# Antibody replacements against a Homalodisca liturata peptidase M20 dimerisation domain-containing protein

Target sequence: MASILSHAPRNPEVPIVAVENFLVELSPDKWYDVGAIVLSDIVRGLTLESFTQMTPVPSAIVAMAQEETPADYLTSAQGFKIPIGSLMASNLHVHPSEWHQAMTGVSRREMILLAARSLVNIYKNSLL

Starting antibody Fv, with the heavy chain (HC) and light chain (LC) each numbered sequentially: VH: QVQLVQSGAEVKKPGSSVKVSCKASGGTLANSVISWVRQAPGQGLEWMGGISLLFDYANYAQKFQGRVTITADESSAYMELSSLRSEDTAVYYCATLYIRIDYTYFEYWGQGTLVTVSS VL: DIQMTQSPSTLSASVGDRVTITCRASQNVYIRLAWYQQKPGKAPNLLIYKASTLHTGVPSRFSGSGSGTEFTLTISSLQPDDLATYYCQQSLGRWTFGQGTKVEVK

Nothing was tested at the bench; every structure and every change in binding is a model's prediction.

Round 1. The replacement HC F55Y altered a CDR-H2 phenylalanine that lay against target Pro58, Ile61, Met88, Asn91, Leu92 and Met103. With this change, the antibody was predicted to bind far less strongly than the starting design, and Phe55 stayed. The model could not place the variant reliably. Tyrosine adds only a hydroxyl, which may have been too bulky or too polar for this largely hydrophobic patch.

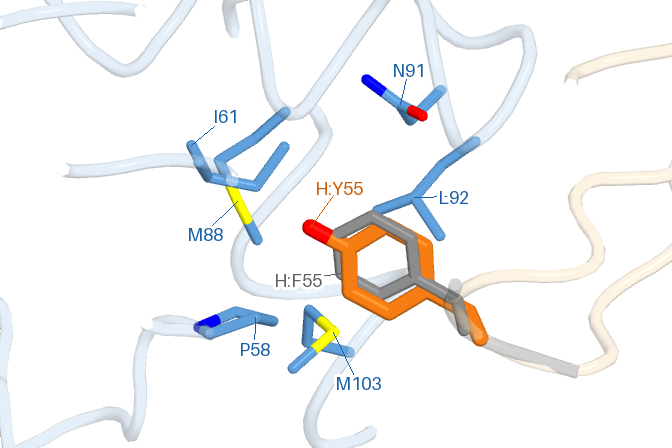
HC F55Y beside target Pro58, Ile61, Met88, Asn91, Leu92 and Met103, with the old side chain gray, the new one orange and the target's residues blue. These views use one predicted model apiece and draw its polar contacts as dashes; the text follows the consensus of the predictions, so the two can differ.

Round 2. HC I51V shortened a CDR-H2 residue that only grazed target His93. For this variant, predicted affinity stayed about level, and the starting design remained the best so far. Valine grazed His93 too, suggesting that the missing methyl group had contributed little.

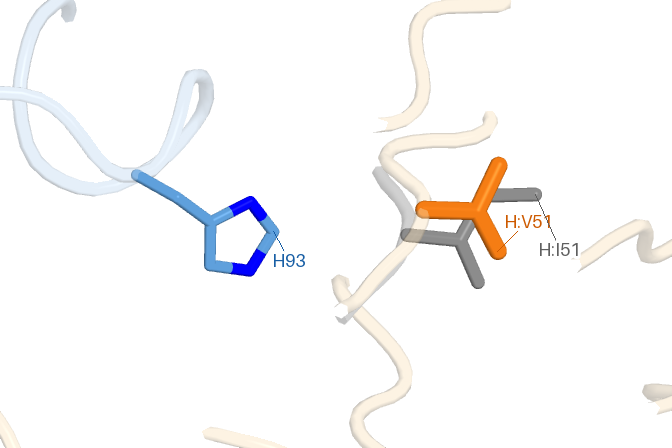
HC I51V with target His93.

Round 3. HC I101W enlarged a CDR-H3 residue that contacted target Glu68, Pro83 and Leu87 and hydrogen-bonded through its backbone to Glu68 and Ser86. According to the structural model, the replacement decreased binding, so it was dropped. No dependable bound arrangement emerged. The large indole may not have fitted where the backbone approached the target so closely.

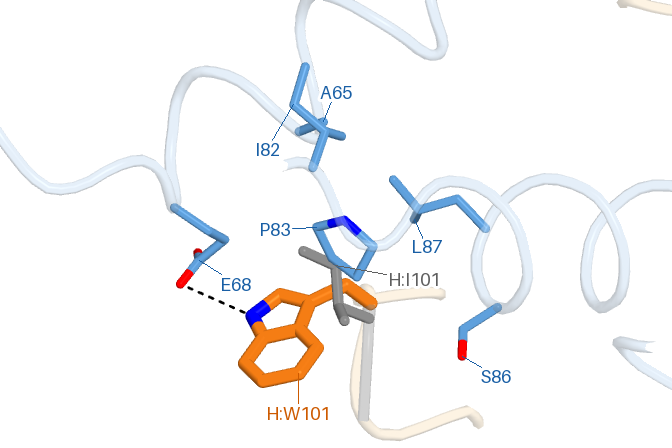
HC I101W among target Ala65, Glu68, Ile82, Pro83, Ser86 and Leu87.

Round 4. LC S91N changed a CDR-L3 serine that had no consistent contact with the target. Edited this way, the antibody was expected to bind more strongly, and it became the best design so far. Asparagine made no consistent contact either, but nearby LC Trp95 gained a hydrogen bond to target His93 and lost its contact with target Ser90. The benefit was probably indirect, perhaps a small adjustment of the loop.

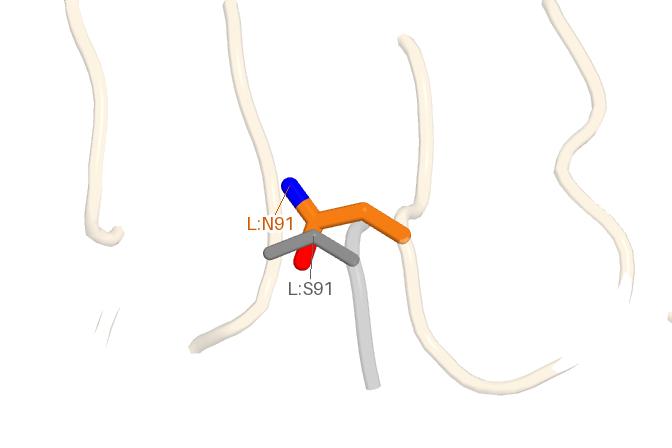
LC S91N, with no target residue near enough to be drawn.

Round 5. On the design carrying LC S91N, HC V33I lengthened a CDR-H1 valine that rested against target Asn91. Computed affinity fell steeply, and the replacement was discarded. Isoleucine still met Asn91, but HC Ile101 lost touch with target Pro83, and LC Trp95 lost its hydrogen bond to target His93. These changes elsewhere suggested that the extra methyl group crowded a snug site and shifted the antibody.

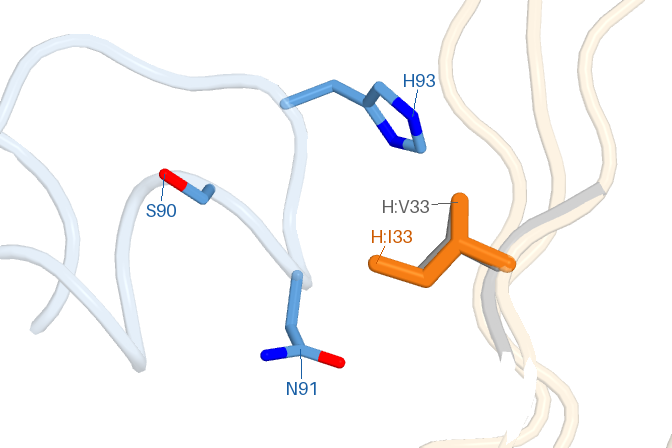
HC V33I with target Ser90, Asn91 and His93.

Round 6. HC Y57T put a small polar residue in place of a CDR-H2 tyrosine that leaned on target Leu92. The model indicated decreased binding, so Tyr57 stayed. Threonine had no lasting target contact, and the hydrogen bond from LC Trp95 to target His93 disappeared. HC Val33 picked up target His93 and HC Ile101 picked up target Ala65, but these apparently did not make up for the lost ring.

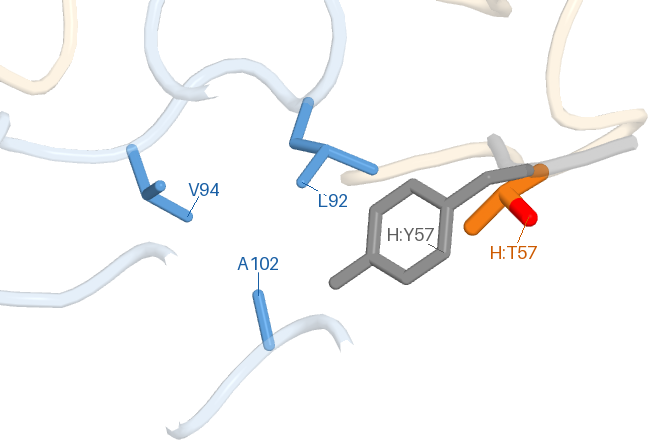
HC Y57T with target Leu92, Val94 and Ala102.

Round 7. LC R94S altered a CDR-L3 arginine whose backbone hydrogen-bonded to the backbone of target His93. With serine there, the antibody was predicted to bind less strongly, and the change was set aside. Serine merely brushed His93. The hydrogen bonds from LC Trp95 to His93 and from HC Asn59 to the target Leu92 backbone also went, although HC Val33 gained contact with His93 and LC Trp95 with target Ser90. Serine offers the same backbone groups, so the arginine side chain may have helped hold the loop in position.

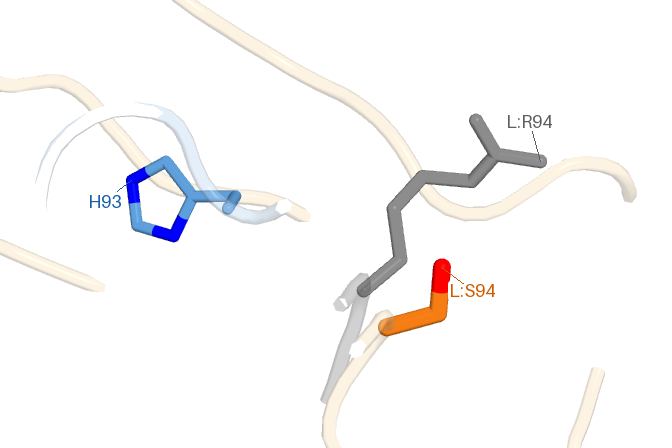
LC R94S with target His93.

Round 8. LC G93V added a side chain to a CDR-L3 glycine that skimmed target His93, Val94 and His95. For this variant, modelled affinity fell, and the glycine was retained. Valine sat against Val94 and His95, while LC Trp95 lost its hydrogen bond to His93. More contact at one residue need not help: glycine allows backbone angles that valine resists, and the loop may have relied on them.

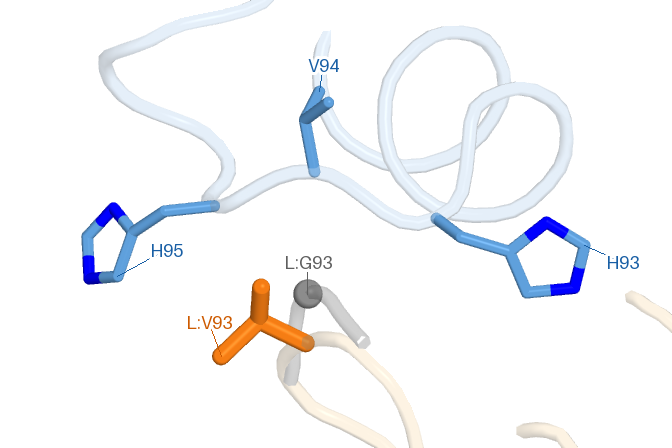
LC G93V with target His93, Val94 and His95.

Round 9. HC V33T gave the valine beside target Asn91 a polar substitute of similar shape. According to the model, binding was essentially unaffected, and the best design so far kept Val33. Threonine formed a hydrogen bond to Asn91, which may only have repaid the cost of taking its hydroxyl out of water. Together with HC V33I, this suggested that size mattered more here than polarity.

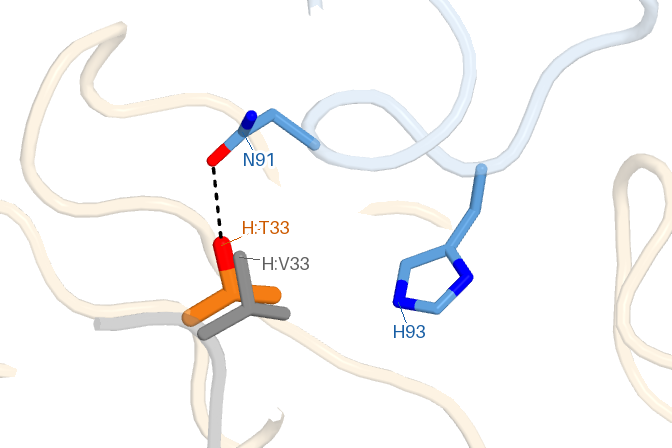
HC V33T with target Asn91 and His93.

Round 10. HC Y57I swapped the tyrosine next to target Leu92 for an aliphatic residue. So modified, the antibody was expected to bind less strongly, and the replacement was not kept. Isoleucine preserved the Leu92 contact, and a hydrogen bond to target His93 appeared at HC Ser35 while the one from LC Trp95 vanished. Since threonine had also fared worse, the position seemed to favor tyrosine's broad ring over shorter, branched side chains.

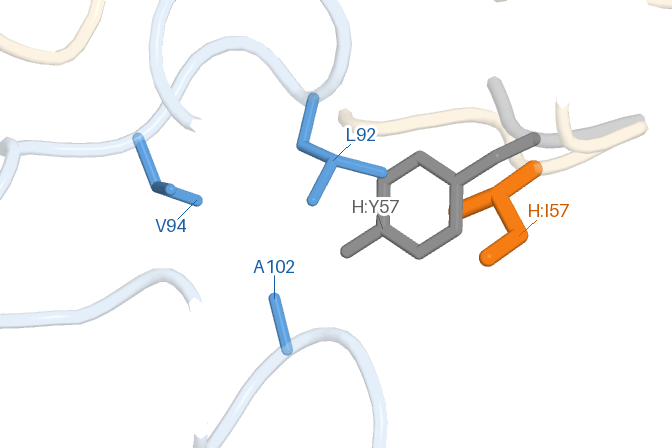
HC Y57I with target Leu92, Val94 and Ala102.

Round 11. LC W95F reduced a CDR-L3 tryptophan that both lay against target His93 and hydrogen-bonded to it. Predicted affinity rose, making LC S91N/W95F the best design so far. Phenylalanine kept the His93 contact but could not form the hydrogen bond. The smaller ring may have fitted better, though the contacts did not explain the gain. The bond was evidently dispensable, so its loss alone was a doubtful explanation for earlier setbacks.

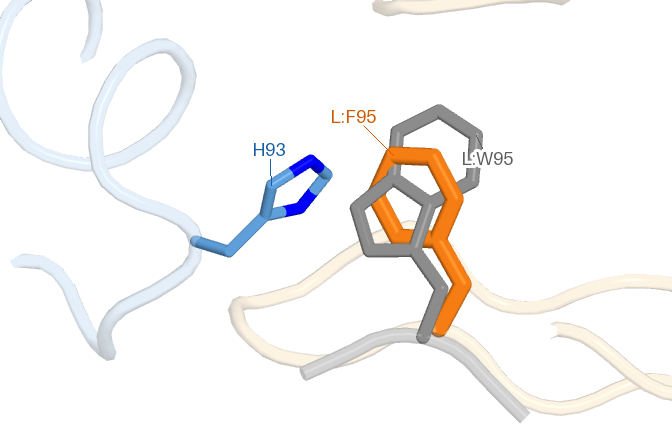
LC W95F with target His93.

Round 12. HC F55L removed the aromatic ring facing target Pro58, Ile61, Met88, Asn91, Leu92 and Met103. The structural model left binding roughly unchanged, and Phe55 was carried forward. Leucine reached all the same residues, and HC Ser52 gained contact with target Asn91. Set beside HC F55Y, this implied that the patch suited a nonpolar group no larger than phenylalanine, aromatic or not.

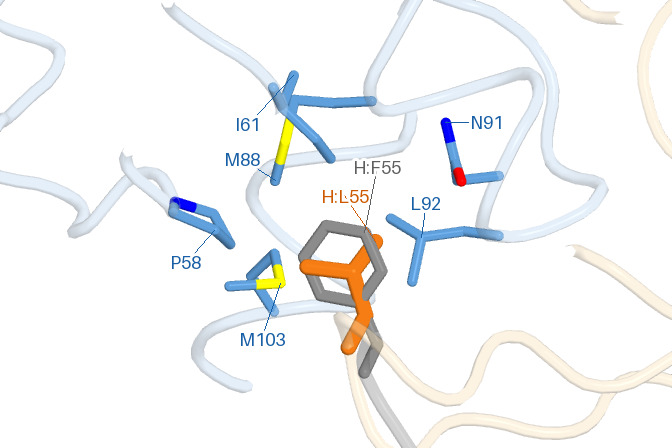
HC F55L among target Pro58, Ile61, Met88, Asn91, Leu92 and Met103.

Round 13. HC L97E introduced an acid in place of a CDR-H3 leucine that made only glancing contact with target His93. With glutamate, the antibody was predicted to bind more strongly, and the replacement joined the best design so far. Glu97 pressed against His93 and hydrogen-bonded to it. Meanwhile HC Asn59 lost its hydrogen bond to the target Leu92 backbone and its packing with His93, and LC Gly93 lost a backbone hydrogen bond to His93. A carboxylate is a good partner for an imidazole NH, which plausibly outweighed those losses.

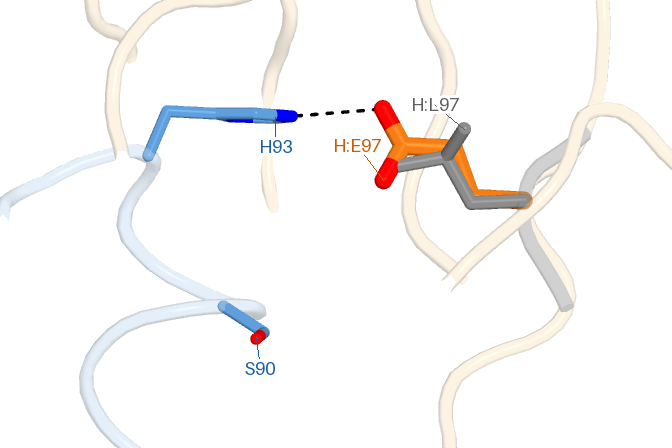
HC L97E with target Ser90 and His93.

Round 14. HC N59L made a nonpolar residue of the CDR-H2 asparagine that still hydrogen-bonded to the backbone of target His93. Computed affinity fell sharply, and Asn59 stayed. The model found no trustworthy placement for this variant. Leucine's side chain cannot hydrogen-bond, so it may have left the target backbone covered but without a partner.

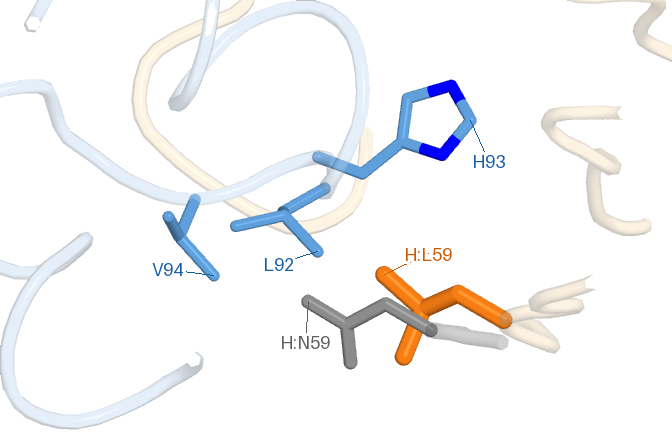
HC N59L with target Leu92, His93 and Val94.

The best design overall combined HC L97E with LC S91N/W95F. It was predicted to bind far better than the starting antibody, with moderate confidence in the modelled interface.

Final sequence: VH: QVQLVQSGAEVKKPGSSVKVSCKASGGTLANSVISWVRQAPGQGLEWMGGISLLFDYANYAQKFQGRVTITADESSAYMELSSLRSEDTAVYYCATEYIRIDYTYFEYWGQGTLVTVSS VL: DIQMTQSPSTLSASVGDRVTITCRASQNVYIRLAWYQQKPGKAPNLLIYKASTLHTGVPSRFSGSGSGTEFTLTISSLQPDDLATYYCQQNLGRFTFGQGTKVEVK

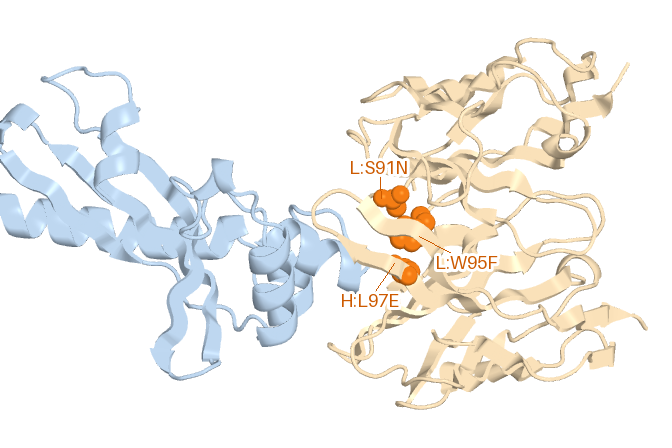
The final complex, with the target pale blue, the antibody pale orange and the side chains that differ from the start as orange spheres.

The predictions favored a binder that surrounds target His93, in a loop, with complementary partners: glutamate at HC 97 to hydrogen-bond to it, phenylalanine at LC 95 to lie against it, and asparagine at HC 59 to bond to its backbone. Nearby, they favored asparagine at LC 91, glycine at LC 93 and arginine at LC 94, probably for the shape of CDR-L3.

On the target's helices, the model preferred phenylalanine or leucine at HC 55 for the patch around Ile61, Met88, Leu92 and Met103, tyrosine at HC 57 against Leu92, and valine or threonine at HC 33 against Asn91. Isoleucine suited HC 101, where the backbone bonded to target Glu68 and Ser86. Other final contacts, including HC Leu54 against target Ile61 and LC Arg32 bonding to target Ser90, were never probed by replacement.

The predictions argued against extra bulk at HC 33 and HC 101, a ring hydroxyl at HC 55, short branched residues at HC 57, and loss of the polar side chain at HC 59.